Designing a nanobody against a BrnT family toxin

Our starting design is a 115-residue nanobody that sits against a helical stretch and nearby loops of its target, a bacterial BrnT family toxin. Every structure and binding verdict here comes from prediction, and none has been checked by experiment.

Target sequence: MRAISSIKWTEENVQHIARHGIRPEEVEEVCFNEDNVPFIRSGRENLHYVFGRTYSGRFLFVVAKFARHGEARVITARDMNTWEKNYFKKRGK

Starting design: EVQLVESGGGLVQAGESLRLSCAASGSTSDINLMGWYRQPPGKQREGVAAIHSSGSTSYAESVKGRFAISKANAKNTVYLQMNSLRPEDTAVYYCKVHVNGRNYWGQGTQVTVSS

Structure prediction before any mutation:
């Protein structure tokens, strides 16, 4: 299981997550933050589910797909719901 | 390979200021994210402040308005200016840098704020 090394941002995926009020920087804080132990679960077809907190404390759920050389593309990102927050706190911190 | 050197910690009284520094050396050509974490006594490590390659900054709610993160790109150095310190800011402060697809951590510097 590999950590996300970098994220490729396109205008399309930036605008998609903006509909959920999420900035690329917030996704990077979650994806590159080992200390909050972003829970990366491998899914079908190289999908990865990332649960983590931003520096400001926002709980995010990110779906990303690996492209090449550890680079990932963000499929979607949103705030965690209550179940996801409880799940994340119980498993990580 | 990247090495981080932290400095600037110490013992201060509540209301005083400290400035932490973290200098990155080695293979530092593609630093994406630099930041500070802290580990208070008996607690888990928590994020404090981050600065992105774009210059955008993020802060934990508990430090917003009191702490300021900045960077000197020519020196690959990140600074954390900590003003109006409180006893609850007592912690070991760690620098973290995301560069070349990897995270690197400093050794930690103790900050102790007495009443």
């Amino acid at each position: 299981m590999r950590a996300i090394s970098s994220i490729k941002w396109t205008e399309e995926n930036v605008q998609h997550i903006a509909r959920h009020g999420i900035r690329p920087e917030e996704v990077e804080e979650v994806c590159f933050n080992e200390d909050n132990v972003p829970f990366i679960r491998s899914g079908r077809e190289n999908l990865h589910y990332v649960f983590g907190r931003t520096y400001s404390g926002r709980f995010l759920f990110v779906v990303a797909k690996f492209a090449r050389h550890g680079e990932a593309r963000v499929i979607t990102a949103r705030d965690m719901n209550t179940w996801e927050k409880n799940y994340f706190k119980k498993r990580g911190k | 390979e990247v090495q981080l050197v932290e400095s600037g910690g110490g013992l201060v009284q509540a209301g005083e200021s400290l400035r932490l520094s973290c200098a990155a050396s080695g293979s530092t050509s593609d630093i994406n994210l630099m930041g500070w974490y802290r580990q208070p006594p008996g607690k888990q490590r928590e994020g404090v402040a981050a600065i992105h390659s774009s210059g955008s900054t993020s802060y934990a709610e508990s430090v917003k308005g009191r702490f300021a993160i900045s960077k000197a790109n020519a020196k690959n150095t990140v600074y954390l200016q900590m003003n109006s310190l409180r006893p609850e800011d007592t912690a070991v402060y760690y620098c973290k840098v995301h560069v070349n697809g990897r995270n690197y951590w400093g050794q930690g510097t103790q900050v102790t704020v007495s009443s």

Numbering runs sequentially along each chain, without an antibody scheme. In the binder's CDR2 loop, His52, Ser56 and Ser58 meet the acidic patch formed by target Glu25 and Glu29. Leu33 in CDR1 and His98 in CDR3 rest against target Phe32, while CDR3 hydrogen-bonds to target Ser5, Phe32 and Glu34. Binder Tyr37 and Ala50 contact target Tyr55, and binder Arg45 forms a salt bridge with target Asp35. This is our first reference, the best design so far, and each new design is made from and compared with the current reference.

1. Q: Binder Leu33 rests against target Phe32. What consequence does Leu33Ile have for binding? A: Predicted binding becomes stronger, and this design becomes the reference. Ile33 lies against target Glu28 instead, while binder Tyr37 loses its hydrogen bond to target Tyr55. Isoleucine is the same size as leucine but branches nearer the backbone, so the gain probably comes from shape.

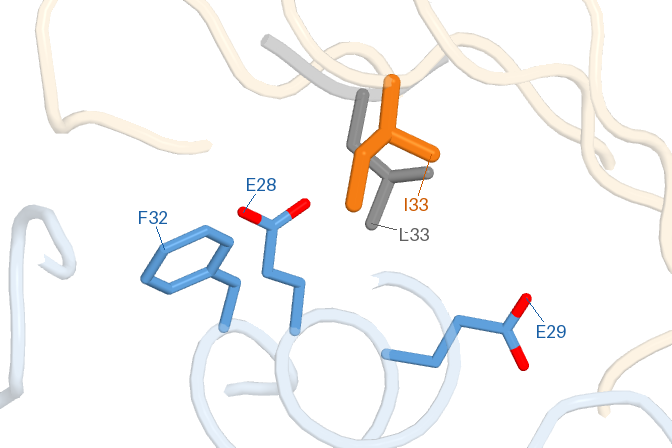
Leu33Ile beside target Glu28, Glu29 and Phe32, with the old side chain gray, the new one orange and target residues blue. These views use one predicted model apiece and draw its polar contacts as dashes; the discussion ignores those that don't recur across predictions.

2. Q: Binder His52 touches target Glu25 and hydrogen-bonds to Glu29, while binder Val99 has no lasting target contact. Tighter or looser binding after His52Phe and Val99Ala? A: Looser, by prediction, so the reference stays. Phe52 touches both glutamates but cannot hydrogen-bond. Binder Ile33 also leaves target Glu28, and binder Ser56 switches its hydrogen bond from target Arg23 to Glu25. Losing a donor beside acidic residues is a plausible cost, though Val99Ala may contribute.

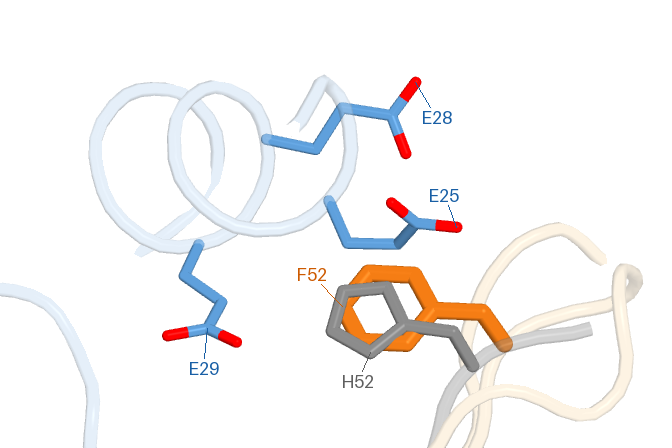
His52Phe beside target Glu25, Glu28 and Glu29.

3. Q: Binder Gly35 grazes target Tyr55, and binder Ser58 hydrogen-bonds to target Glu29. How do Gly35Met and Ser58Arg look for binding? A: Poor; modelled binding deteriorates sharply, and neither is kept. Met35 presses against target Tyr55, and Arg58 forms salt bridges with target Glu26 and Glu29. Yet binder Tyr37, Arg45 and Ser56 lose their polar links to target Asn33, Asp35 and Arg23, respectively. The added bulk may win local contacts by unsettling the wider interface.

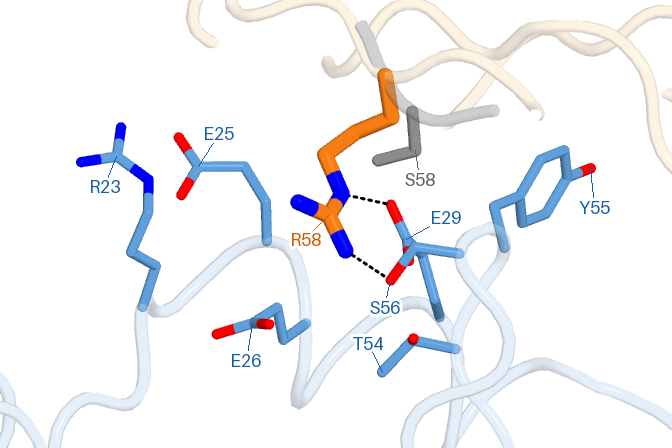
Ser58Arg among target Arg23, Glu25, Glu26, Glu29 and Tyr55.

4. Q: Binder Asn32 only brushes target Glu28 and Phe32, while binder Ser56 hydrogen-bonds to target Arg23 and touches Glu25. Could you say whether Asn32Arg with Ser56Gln is favourable for binding? A: Yes, it is predicted to be favourable, and both enter the reference. Arg32 forms a salt bridge with target Glu28, and Gln56 stays against target Glu25. The new charge pairing is an appealing explanation, but neither substitution is tested alone.

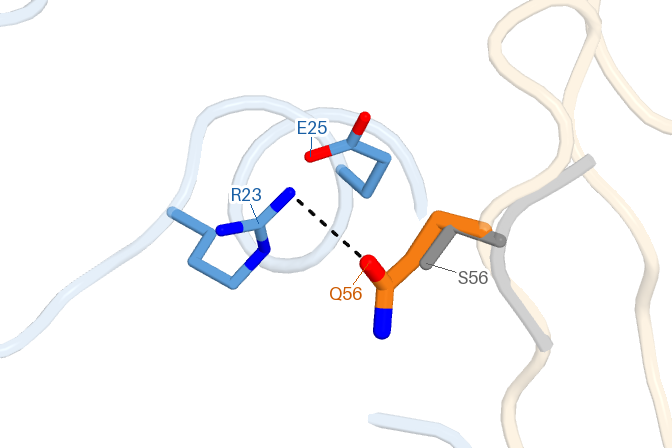
Ser56Gln beside target Arg23 and Glu25.

5. Q: Binder Ser54 hydrogen-bonds to target Glu25, and binder Lys96 now only skims target Phe32, Asn33 and Glu34. What do Ser54Asp and Lys96Arg do to binding? A: Predicted binding becomes much weaker, and the reference stands. Arg96 hydrogen-bonds to target Tyr55, while Asp54 puts a negative charge close to target Glu25. Repulsion is a likely cost, and the larger arginine may add to it.

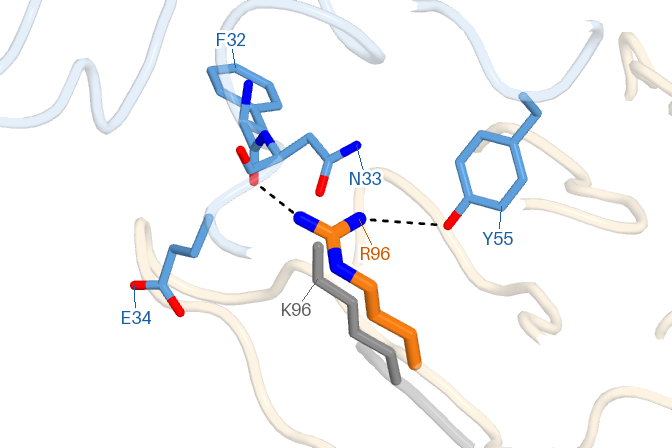
Lys96Arg beside target Phe32, Asn33, Glu34 and Tyr55.

6. Q: Binder Asn103 hydrogen-bonds to target Glu34 and the backbone of target Phe32. Tighter or looser after Asn103Phe? A: Much looser in the model, so asparagine stays. The ring lies across target Phe32, Asn33 and Glu34 but has no polar group to offer them. Although binder Ile33 and Lys96 gain contacts, these apparently cannot replace the amide's hydrogen bonds.

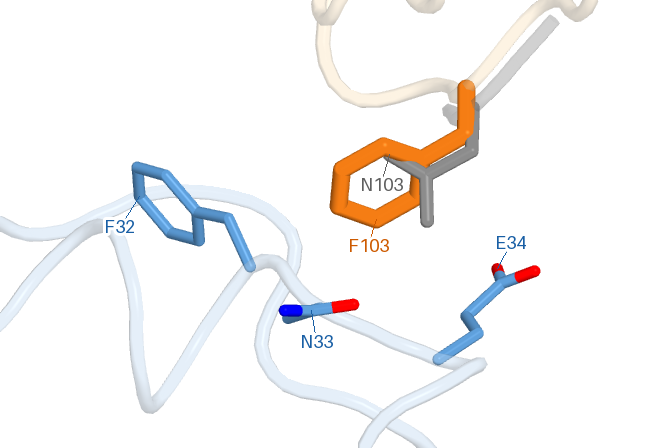
Asn103Phe beside target Phe32, Asn33 and Glu34.

7. Q: Binder Ile33 leans on target Glu28, and binder Ser54 hydrogen-bonds to target Glu25. How do Ile33Thr and Ser54Ala look? A: Poor; computed binding deteriorates, and both are dropped. The binder takes a different pose, with Thr33 hydrogen-bonding to target Glu28 and Ala54 making no consistent contact. Losing the serine hydroxyl may matter, but paired substitutions and a changed pose leave the cause open.

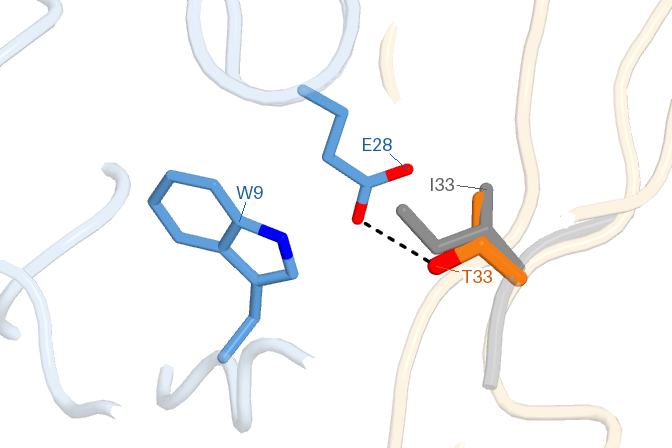
Ile33Thr beside target Trp9 and Glu28, with the old binder laid onto the new pose.

8. Q: Binder His52 hydrogen-bonds to target Glu29, while binder His98 bonds to the backbone of target Ser5 and rests on Phe32. Would you call His52Phe with His98Tyr favourable? A: No, the prediction is strongly unfavourable, and the reference is unchanged. The binder cannot be placed reliably, so there are no new contacts to explain the result or divide the blame.

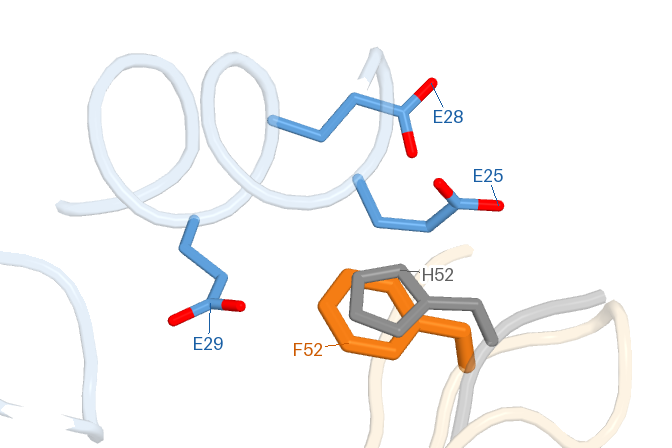
His52Phe with target Glu25, Glu28 and Glu29.

9. Q: Binder Ile33 sits against target Glu28. What consequence does Ile33Val have? A: Binding is predicted to weaken, so isoleucine stays. Val33 scarcely reaches target Glu28 and Phe32. Valine keeps the branching but is one carbon smaller, which, taken with the leucine comparison, suggests that both reach and shape count here.

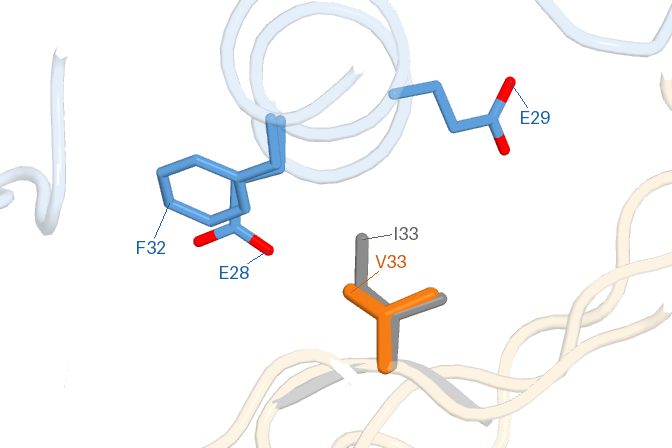
Ile33Val beside target Glu28, Glu29 and Phe32.

10. Q: Binder His98 hydrogen-bonds to the backbone of target Ser5 and contacts Phe32. Tighter or looser after His98Ile? A: Looser, as computed, and the design is set aside. Ile98 still meets target Phe32 but cannot make the hydrogen bond, which probably explains some of the loss. Among other shifts, binder Ser54 and Trp105 lose their hydrogen bonds to target Glu25 and Glu34, respectively.

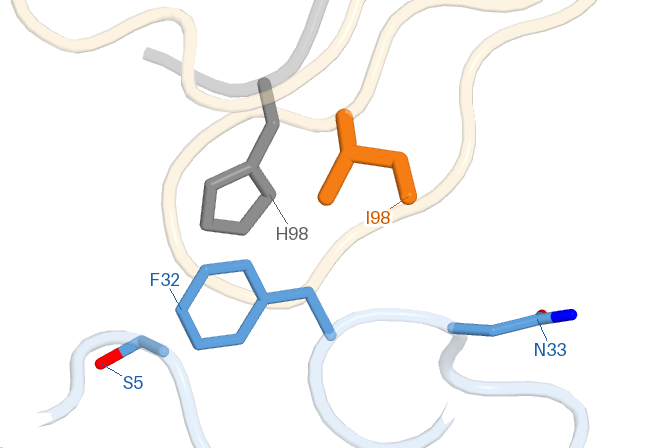
His98Ile beside target Ser5, Phe32 and Asn33.

11. Q: Binder Ser54 hydrogen-bonds to target Glu25, and binder Lys96 lightly contacts target Phe32, Asn33 and Glu34. How do Ser54Asp and Lys96Gly look? A: Poor; predicted binding deteriorates greatly, and neither is retained. No dependable pose emerges, so we can only reason from chemistry. Aspartate may repel target Glu25, while glycine may leave a gap or loosen the base of CDR3.

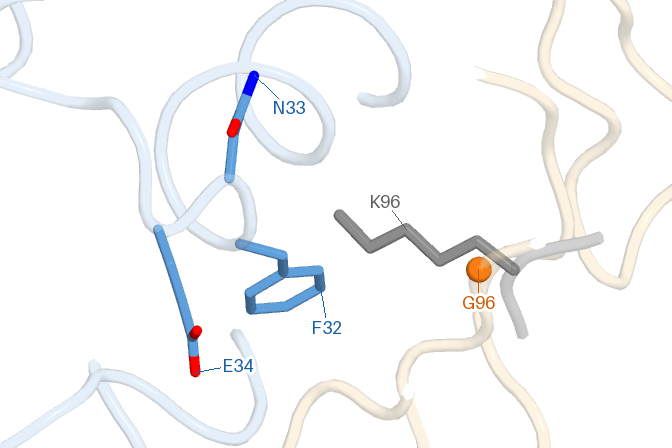
Lys96Gly with target Phe32, Asn33 and Glu34.

12. Q: Binder Tyr59 grazes target Tyr55 and Ser56, while binder His98 engages the target's Ser5 backbone and Phe32. Is Tyr59His with His98Leu a favourable change? A: No, it is very unfavourable in the model, and the reference holds. His59 only brushes target Ser56. Leu98 touches target Phe32 without bonding to Ser5, echoing isoleucine and suggesting the same cost, though Tyr59His may share responsibility.

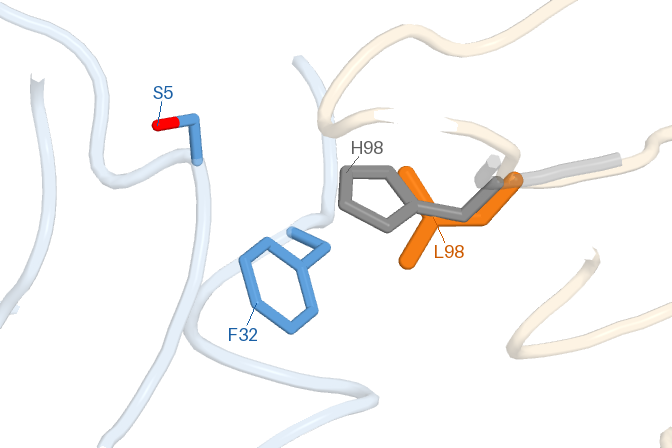
His98Leu beside target Ser5 and Phe32.

13. Q: Binder Ser54 hydrogen-bonds to target Glu25. What does Ser54Trp do to binding? A: Modelled binding becomes weaker, so serine stays. Trp54 lies against target Glu25 without the hydrogen bond. A small hydroxyl seems to suit this carboxylate better than a broad aromatic surface does.

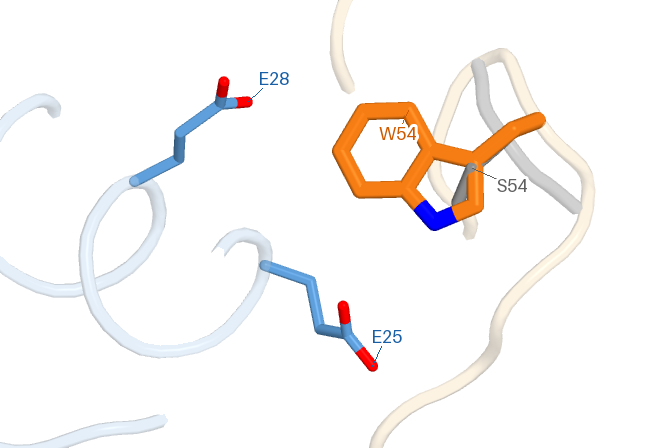
Ser54Trp beside target Glu25 and Glu28.

14. Q: Binder Ala50 nestles against target Tyr55, and binder Lys96 skims target Phe32, Asn33 and Glu34. Tighter or looser after Ala50Ile and Lys96Gly? A: Far looser, by prediction, and both are discarded. The binder's placement is too uncertain for contacts to explain this. Isoleucine might crowd target Tyr55, but Lys96Gly also appears in design 11, which likewise lacks a reliable pose.

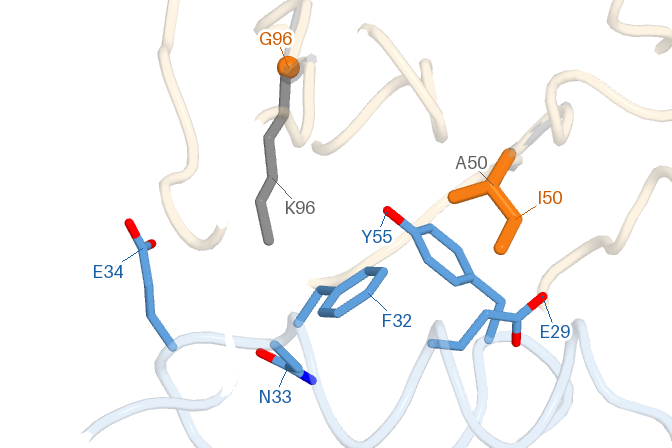
Ala50Ile and Lys96Gly laid onto the earlier design's pose, with target Glu29, Phe32, Asn33, Glu34 and Tyr55.

15. Q: Binder His98 engages the target's Ser5 backbone and Phe32, while binder Gly101 hydrogen-bonds through its own backbone to target Ser5. How do His98Tyr and Gly101Gln look? A: Promising: predicted binding improves, and both join the reference. Tyr98 retains histidine's contacts, and both new residues rest against and hydrogen-bond to target Ser5. Binder Lys96 also gains a salt bridge with target Glu34, and binder Ile33 reaches target Glu29. A fuller fit around target Ser5 may explain the gain, which belongs to the pair. Design 8 also carries His98Tyr, so its partner evidently matters.

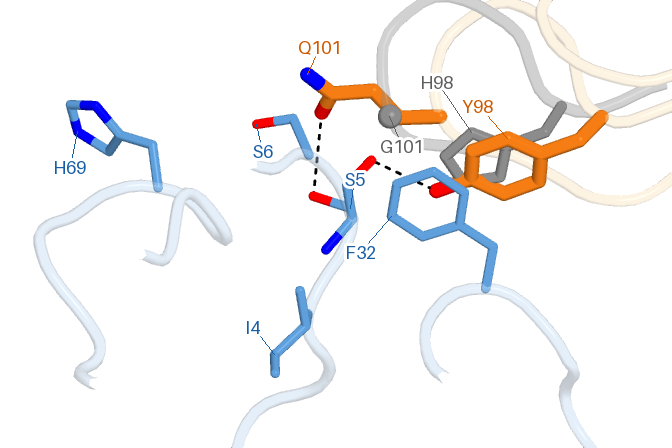
His98Tyr and Gly101Gln among target Ile4, Ser5, Ser6, Phe32 and His69.

16. Q: Binder Tyr98 lies against target Ser5 and Phe32 and hydrogen-bonds to that serine's backbone. Could you say whether Tyr98Leu is favourable? A: No, it is predicted to be highly unfavourable, and tyrosine stays. There is no trustworthy pose to inspect. Together with the earlier leucine and isoleucine designs, the result suggests that this position needs a ring able to hydrogen-bond.

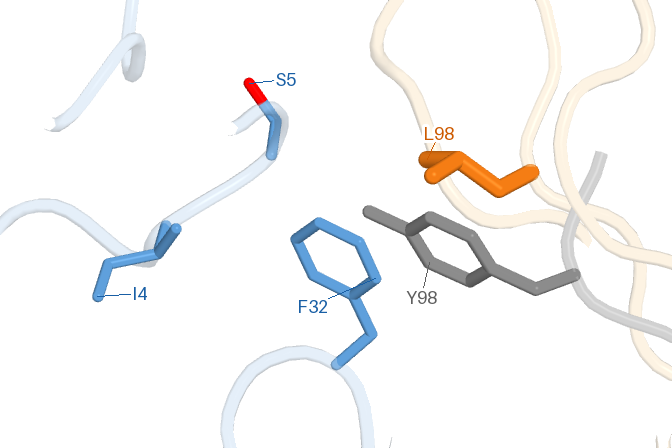
Tyr98Leu with target Ile4, Ser5 and Phe32.

17. Q: Binder Tyr59 just brushes target Ser56, and binder Lys96 forms a salt bridge with target Glu34. What consequence do Tyr59Gln and Lys96His have? A: Computed binding becomes weaker, and the reference remains. Gln59 is equally peripheral, His96 trades the salt bridge for a hydrogen bond to target Tyr55, and binder Ile33 loses contact with target Glu29. Histidine is mostly uncharged, making the lost charge pair a likely cause, although it is not isolated.

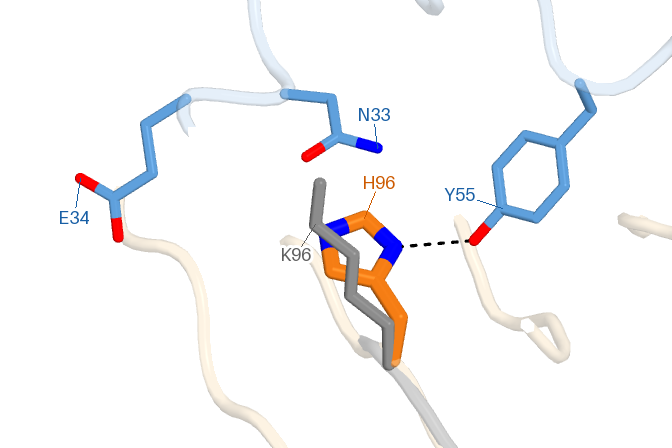
Lys96His beside target Asn33, Glu34 and Tyr55.

The best overall is design 15, which carries Asn32Arg, Leu33Ile, Ser56Gln, His98Tyr and Gly101Gln. Its predicted binding is far better than that of the starting design, and its interface is modelled with confidence.

Final design: EVQLVESGGGLVQAGESLRLSCAASGSTSDIRIMGWYRQPPGKQREGVAAIHSSGQTSYAESVKGRFAISKANAKNTVYLQMNSLRPEDTAVYYCKVYVNQRNYWGQGTQVTVSS

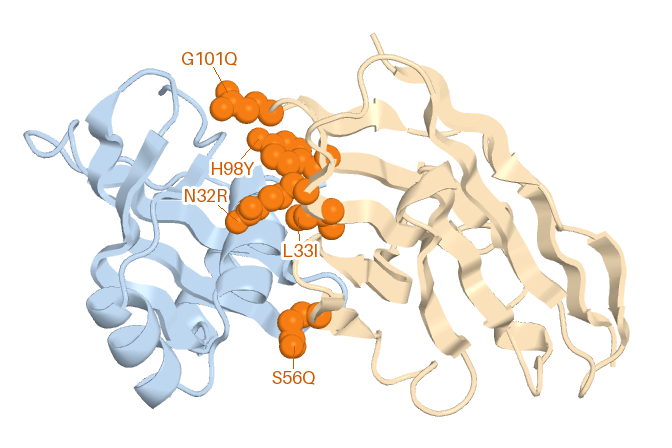
The final complex, with the target pale blue, the binder pale orange and side chains that differ from the start as orange spheres.

So what does this target want from a binder? Along the target's acidic helix, the predictions favour hydrogen-bond donors: binder Ser54 for target Glu25, and binder His52 and Ser58 for target Glu29. Nearby, binder Gln56 bonds to target Arg23. Target Glu28 is met by a positive charge at binder position 32 and by isoleucine at position 33, which is preferred to both leucine and valine.

Around target Ser5 and Phe32, the predictions favour a hydrogen-bonding ring at binder position 98, with tyrosine plus Gln101 the best combination tried, and a small amide at position 103. Binder Lys96 and Trp105 engage target Glu34, while binder Tyr37 and the small Ala50 lie against target Tyr55. Every design that replaces binder His52 or Lys96 fares worse, though always with a second substitution present.

Above all, the predictions argue against trading a hydrogen bond for hydrophobic contact, as single substitutions at binder positions 54, 98 and 103 indicate. Less directly, they discourage a negative charge beside target Glu25 and extra bulk at binder positions 35, 50 and 58.